Scientist: How does a nanobody grip a site that mixes greasy side chains, charges and exposed loop backbone? The target is an alkyl hydroperoxide reductase subunit C/thiol specific antioxidant domain-containing protein from Bacteroidia.

Target sequence: MRTLFLILFLLITFAGSAQKPAETIPEFTFYKLDNTPFTNKNLPAGKQLFFVFFDVSCDHCHHTIKALSTHINEFEGISIYLITMDKKELLNRFFNEYGKNLVTKRNVLILQDLKNLFIKQFGPRKYPSVFLYSSSKKLIRYSDEDEHLEKFLKIVNGTDN

Starting nanobody, numbered sequentially along the chain: QVQLVESGGGLVQAGGSLRLSCAASGSIYTIFFMGWYRQAPGKQRDFLAVIDINGDTEYADSVKGRFTISRDNAKNTAYLQMNSLKVEDTAVYYCAAGLLTPDNFDYWGQGTQVTVSS

The two are predicted to dock like this:
Amino acid sequence: MRTLFLILFLLITFAGSAQKPAETIPEFTFYKLDNTPFTNKNLPAGKQLFFVFFDVSCDHCHHTIKALSTHINEFEGISIYLITMDKKELLNRFFNEYGKNLVTKRNVLILQDLKNLFIKQFGPRKYPSVFLYSSSKKLIRYSDEDEHLEKFLKIVNGTDN
Amino acid sequence: QVQLVESGGGLVQAGGSLRLSCAASGSIYTIFFMGWYRQAPGKQRDFLAVIDINGDTEYADSVKGRFTISRDNAKNTAYLQMNSLKVEDTAVYYCAAGLLTPDNFDYWGQGTQVTVSS
């Protein structure tokens, strides 16, 4: 069908409007603050995975990180990845101000997206963007609006499972 | 508050070339996408090209092969090289910038006139 073929090519060409949060964790390579790579093979088995995409200059990101830091003991059963394109030099002050309880937790890892791939791989629509994946690497919940930690806490603690 | 300022527009003869520039200032975020659109009188605004921070590009079919988008990330500046210009390329050319998506640009320039004479 000629018309369907042309529509398909147009949709691919302008797929930016169809950008969706990734339904499964895509292949990725991010970097720990010591510059060592962190990839899909480094993800723990058997845990829910919580990805937070943020920018140090973003006010909503400040609030999200501070809220996560305040409630971090309620997230002990999952792995948390805080992902940014920001340079390392800005992160120490940012976490000292907003994430003091967070950076000392063994289930929390700060990762730099040094190759600028997160946006096209995961499909965040706003700062911050929060992704909760199951232990089978399937998206449970995405949020980029409002106060979103309450809904995630219910899922993680099993009250809405 | 991000401001986008286009420059390099003007009058050019058909078959000629022109290079547009768009300088972004005031952004506290990384600008992931930069793009170019144009609008002829009485027509809708048309997509021309977009480039991401890694240099990956998309072009409208109408300009593919004649126009080239590029960017200088250190200067927060995008460029549109326009070759083999035709009278139908006459329009106001707009720069756009997006933080996370290329289809709902967060910021727009005021536009620069390009006039192609026969």

Colleague: It has to cover nonpolar surface while giving buried polar groups partners. All structures and outcomes here are computed, not measured. Each variant is compared with the baseline, the best design so far.

Scientist: Take Y29F+F32L+F33V in the binder's CDR1. Y29 rests against target D55, C58 and Y127, F32 against target M85, N116, I119 and K120, and F33 grazes target I119. Is this a downgrade?

Colleague: Yes, a large predicted downgrade, with no reliable binding pose. Losing a hydroxyl and two rings may cost too much, but their effects cannot be separated.

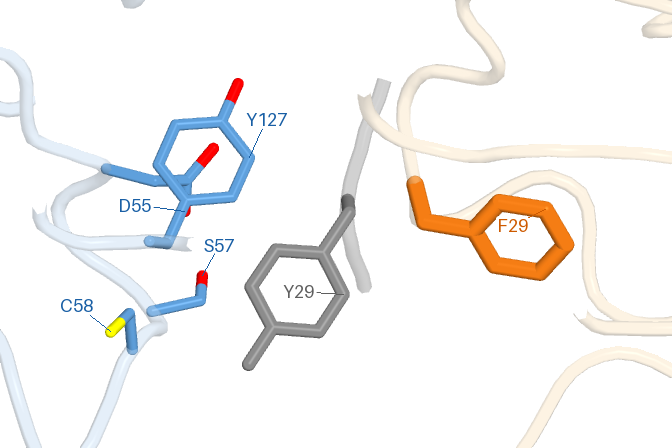
Y29F laid onto the earlier pose near target D55, C58 and Y127, with the old side chain gray, the new one orange and target residues blue. Here and below, any dashes link polar atoms that lie close in one sampled model; the description keeps to bonds found in a majority of the models.

Scientist: Binder D103, in CDR3, touches target G16 and S17. Verdict on D103T?

Colleague: Neutral, by prediction, so the baseline stays. T103 finds no lasting partner, while binder P102 picks up target A15. The carboxylate seems dispensable.

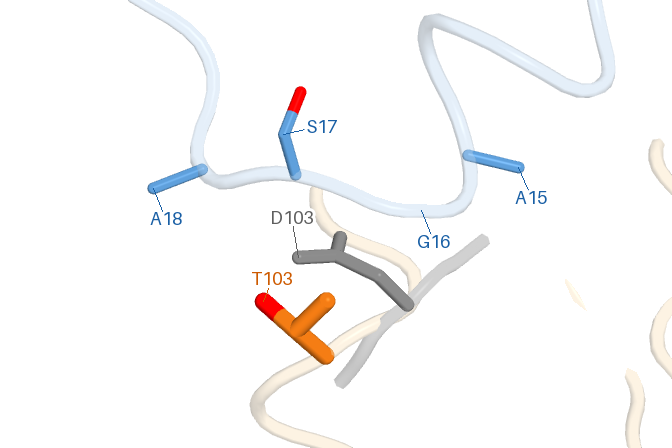
D103T with target A15, G16, S17 and A18.

Scientist: Binder I28 contacts target S57 and hydrogen-bonds to it through its backbone. L100's backbone bonds to target Q19, and it nestles against target I119 and P124 through Y127. Is I28T+L100Y positive, negative or null for affinity?

Colleague: Most likely strongly negative, and the model cannot place the binder convincingly. Tyrosine may be too bulky for that niche, though I28T could contribute.

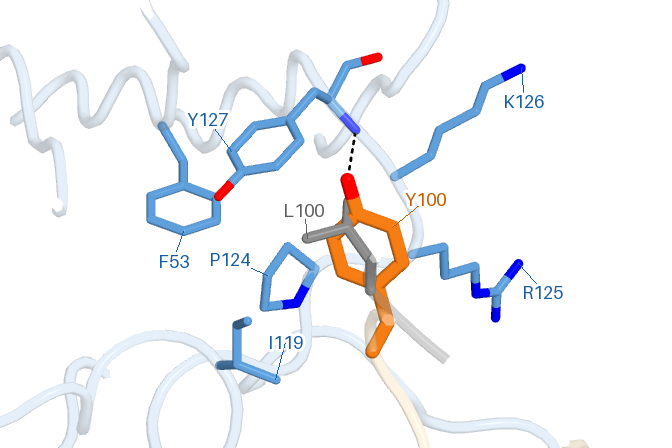
L100Y with target I119, P124, R125, K126 and Y127.

Scientist: Categorise I28L+N54Q+T101Y. Binder I28 meets target S57, N54 in CDR2 hydrogen-bonds to the backbone of target K115 and N116, and T101 skims target Q19 and R125.

Colleague: Sharply affinity-reducing in the prediction, with no trustworthy pose. Glutamine's extra carbon might push the amide out of register, but any of the three could be responsible.

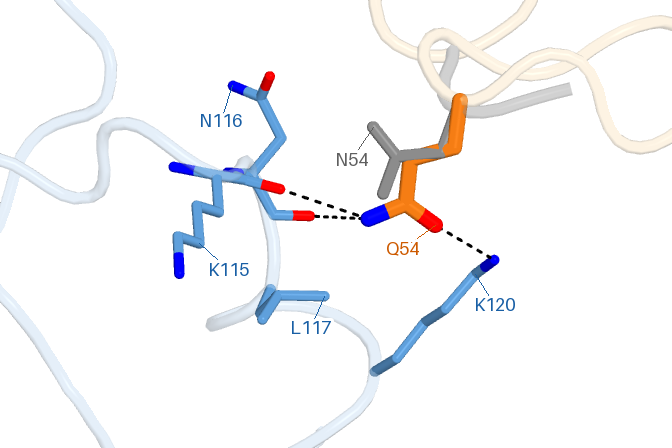
N54Q with target K115, N116, L117 and K120.

Scientist: L100V changes the leucine lying against target I119 and P124 through Y127. Should we consider it a downgrade?

Colleague: No, a predicted upgrade, and the new baseline. V100 keeps those contacts and the backbone bond to target Q19. Binder Y29 gains target S57, although the bonds from binder I28 to target S57 and binder N54 to target K115 disappear. A compact side chain may sit more comfortably, but the contacts alone don't explain the gain.

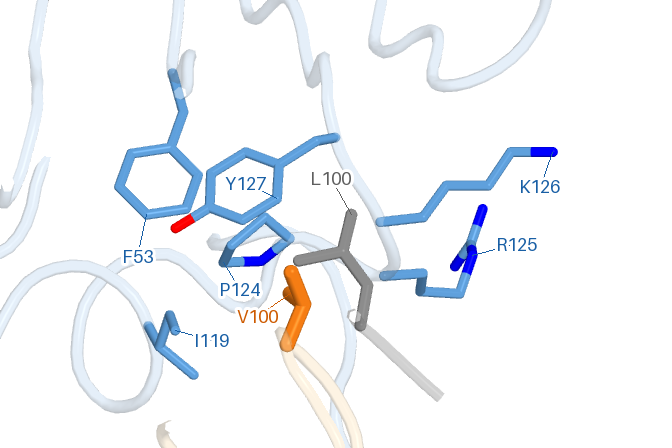
L100V with target I119, P124, R125, K126 and Y127.

Scientist: What is the verdict on T101S, where the binder's threonine only brushes target Q19 and R125?

Colleague: Computed as neutral, so it is not kept. The pose shifts, S101 leans on target R125, and binder F33 meets target I119. The lost methyl apparently matters little.

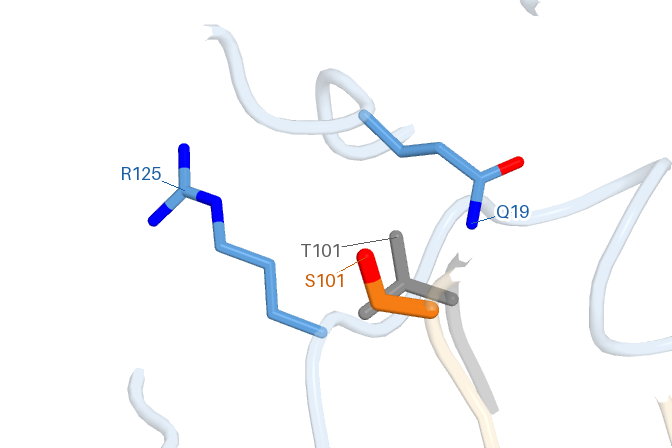
T101S with target Q19 and R125.

Scientist: Rate I28S+T30K+F32Y. Binder I28 now just grazes target S57 and D86, T30 touches target M85, and F32 covers target M85, N116, I119 and K120.

Colleague: Positive, most likely, and all three enter the baseline. S28 remains peripheral. K30 hydrogen-bonds to the backbone of target M85, and Y32 to that of target N116, while still covering M85 and I119. Binder N54 regains the backbone of target K115 and adds a bond to N116, and F33 settles against target I119. Satisfying exposed backbone plausibly helps, though no substitution can take sole credit.

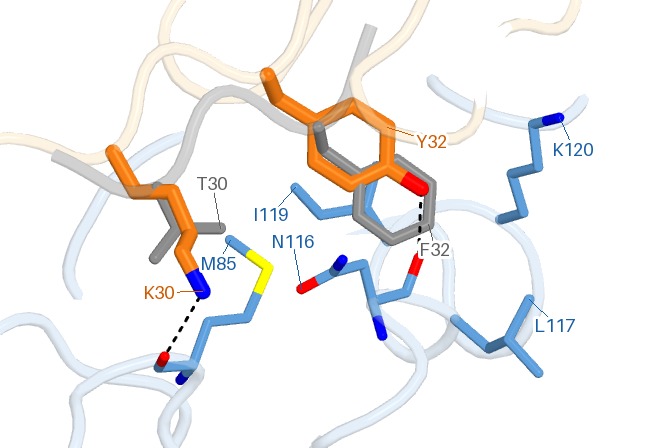
F32Y and T30K with target M85, N116, I119 and K120.

Scientist: How would you categorise S28E+Y32M? Binder S28 hardly reaches target S57, while Y32 covers target M85, N116 and I119 and bonds to N116's backbone.

Colleague: Predicted to be strongly affinity-reducing. In a shifted pose, E28 hydrogen-bonds to target S57, but M32 retains only target I119. A bond at the edge probably cannot repay the loss of the ring and its hydroxyl.

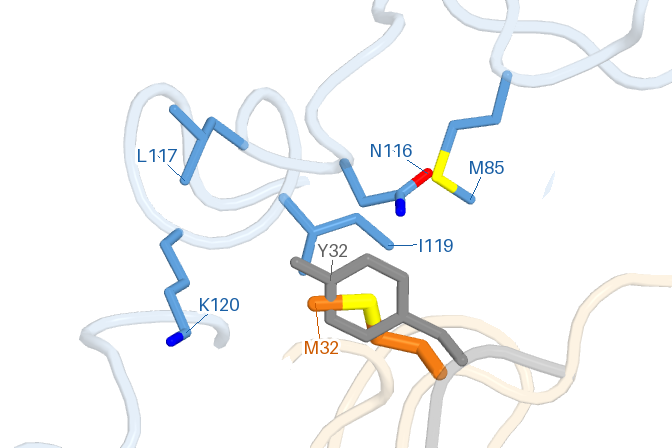
Y32M with target M85, N116, I119 and K120.

Scientist: Binder Y29 lies against target D55, S57, C58 and Y127. Is Y29F on its own a downgrade?

Colleague: Yes, a severe one in the model, which finds no dependable pose. Only the hydroxyl is removed, suggesting that this polar patch disfavors a purely nonpolar neighbor, although Y29 shows no hydrogen bond there.

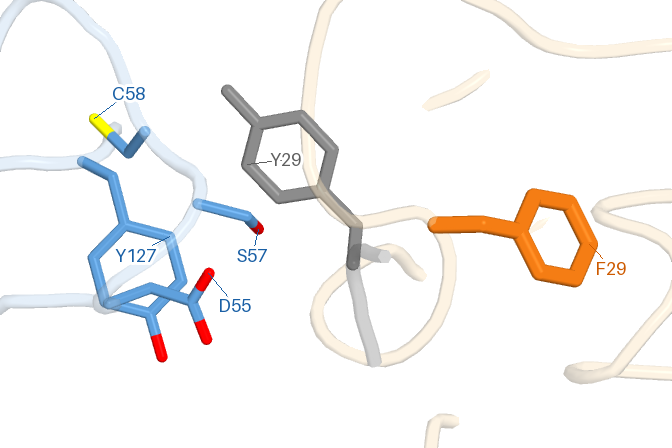
Y29F with target D55, S57, C58 and Y127.

Scientist: Binder D52 forms a salt bridge with target K120. Your verdict on D52Q?

Colleague: Predicted to be highly detrimental. Q52 holds no consistent contact, binder N54 loses its bonds to the backbone of target K115 and N116, and F33 leaves target I119. The charge pair seems to hold its surroundings in place too.

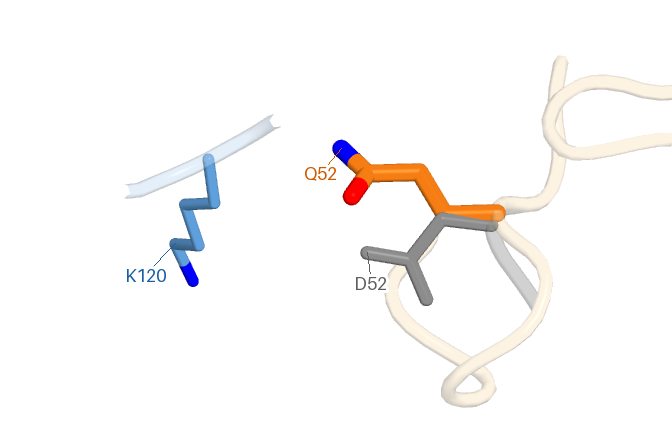
D52Q with target K120.

Scientist: Rate S28V+Y32N+D56T. Binder S28 skims target S57, Y32 spans target M85, N116 and I119, and D56 also pairs with target K120.

Colleague: Very negative, most likely. The pose moves, V28 stays marginal, and N32 keeps only target I119. T56 trades its salt bridge for target F14, and binder F47 reaches target L10, while F33 loses target I119 and N54 its bond to target K115. Scattered nonpolar contacts seem a poor exchange for the ring and charge.

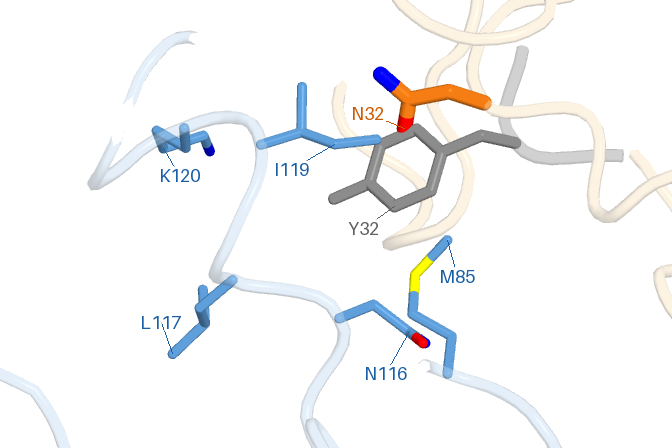
Y32N with target M85, N116, I119 and K120.

Scientist: Categorise Y29T+N104D. Binder Y29 touches target D55, S57, C58 and Y127, and N104 has no regular partner.

Colleague: Affinity-enhancing, as modelled, so both join the baseline. The pose shifts, and T29 hydrogen-bonds to target D55 while still touching Y127. Binder K30 keeps only its backbone bond with target M85, and D104 stays unengaged. A short hydroxyl-bearing side chain may suit that carboxylate, though N104D could act indirectly.

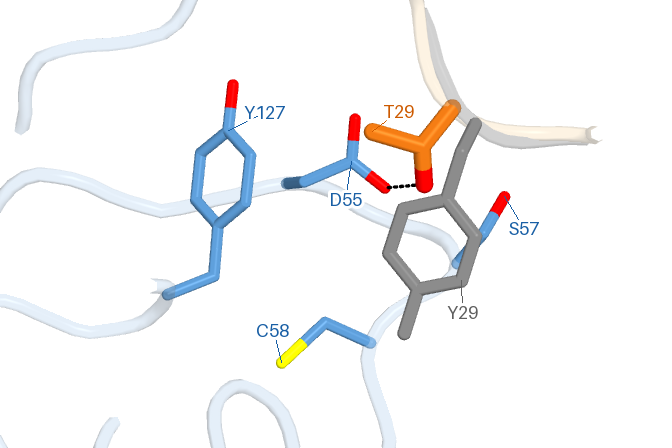
Y29T with target D55, S57, C58 and Y127.

Scientist: Binder K30 bonds to the backbone of target M85. Y32 bonds to that of target N116, and now touches target K120 as well as M85 and I119. Is K30V+Y32F a downgrade?

Colleague: Yes, a large one by prediction. V30 touches target M85 and F32 keeps the ring's contacts, but both hydrogen bonds vanish. As the pose shifts, binder T29 loses target Y127, F33 loses I119, and N54 loses K115. Nonpolar contact alone appears to be a poor substitute.

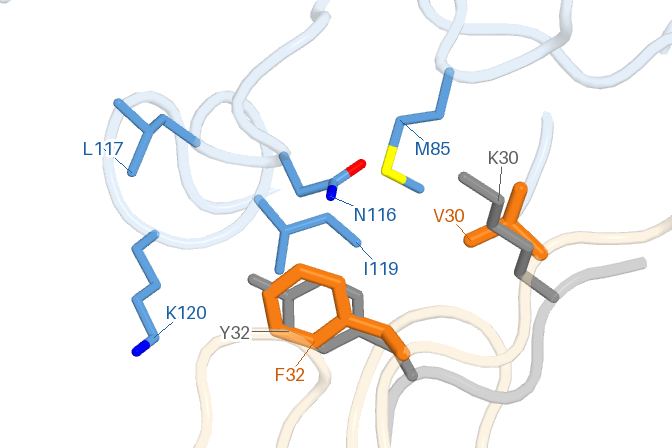
Y32F and K30V with target M85, N116, I119 and K120.

Scientist: Verdict on T29D+Y32F+N54F? Binder T29 hydrogen-bonds to target D55, Y32 to target N116, and N54 to target K115 and N116.

Colleague: Expected to be heavily detrimental, with no credible pose. D29 may repel target D55, and neither phenylalanine side chain can hydrogen-bond, so there are several possible causes.

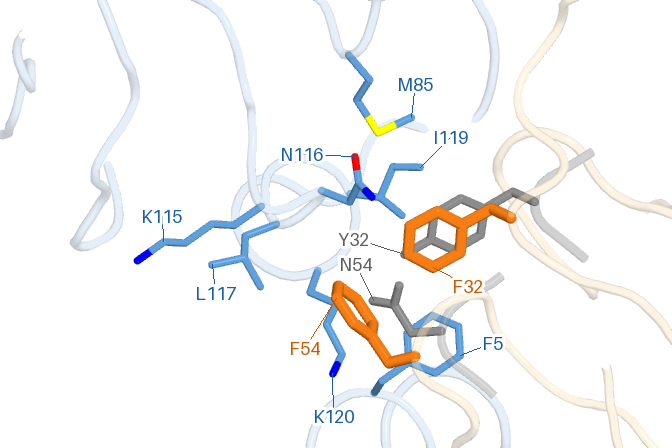
Y32F and N54F with target M85, K115, N116, I119 and K120.

Scientist: Rate N54Y+E58Y+T101H. Binder N54 bonds to target K115 and N116, E58 rests on target F14, and T101 on target Q19.

Colleague: Most likely very negative, and the binder's placement becomes uncertain. Three new rings may crowd the interface. Every replacement of N54 accompanies a steep predicted loss, but none is tested alone.

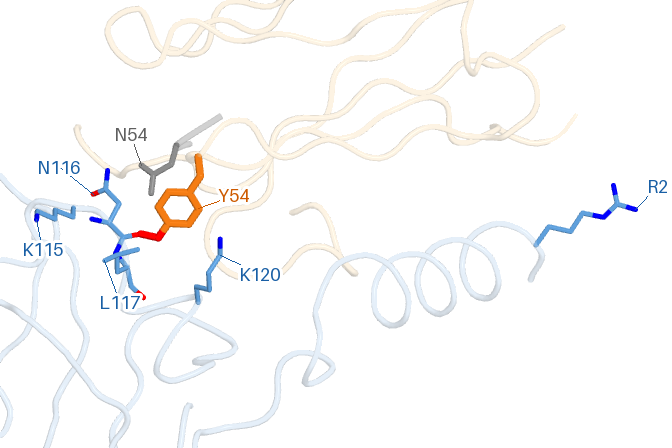
N54Y with target K115, N116, L117 and K120.

Scientist: Which design is best overall?

Colleague: The one carrying I28S+Y29T+T30K+F32Y+L100V+N104D. It is predicted to bind far better than the start, with a confidently modelled interface.

Its sequence: QVQLVESGGGLVQAGGSLRLSCAASGSSTKIYFMGWYRQAPGKQRDFLAVIDINGDTEYADSVKGRFTISRDNAKNTAYLQMNSLKVEDTAVYYCAAGLVTPDDFDYWGQGTQVTVSS

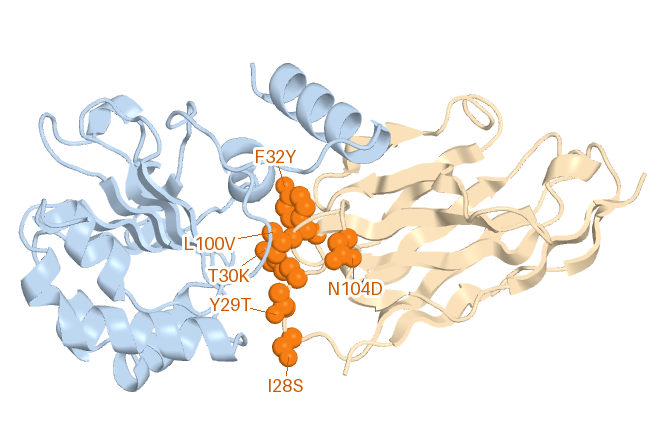
The whole final complex, with the target pale blue, the binder pale orange and side chains that differ from the start as orange spheres.

Scientist: What does this target want from a binder?

Colleague: The predictions favor compact valine at binder position 100, against target I119 and P124 through Y127, and aspartate at 52, joined by D56, facing target K120. They favor hydrogen bonds to target backbone: lysine at 30 for M85, tyrosine at 32 for N116, and asparagine at 54 for K115 and N116. Position 29 appears to want a hydroxyl, preferably threonine's, beside target D55. Positions 101 and 103 tolerate the small polar replacements tried.

They argue most directly against phenylalanine at 29 and glutamine at 52. Combined substitutions also suggest avoiding a negative charge at 29, bulky rings at 54 and 100, and loss of the ring or hydroxyl at 32.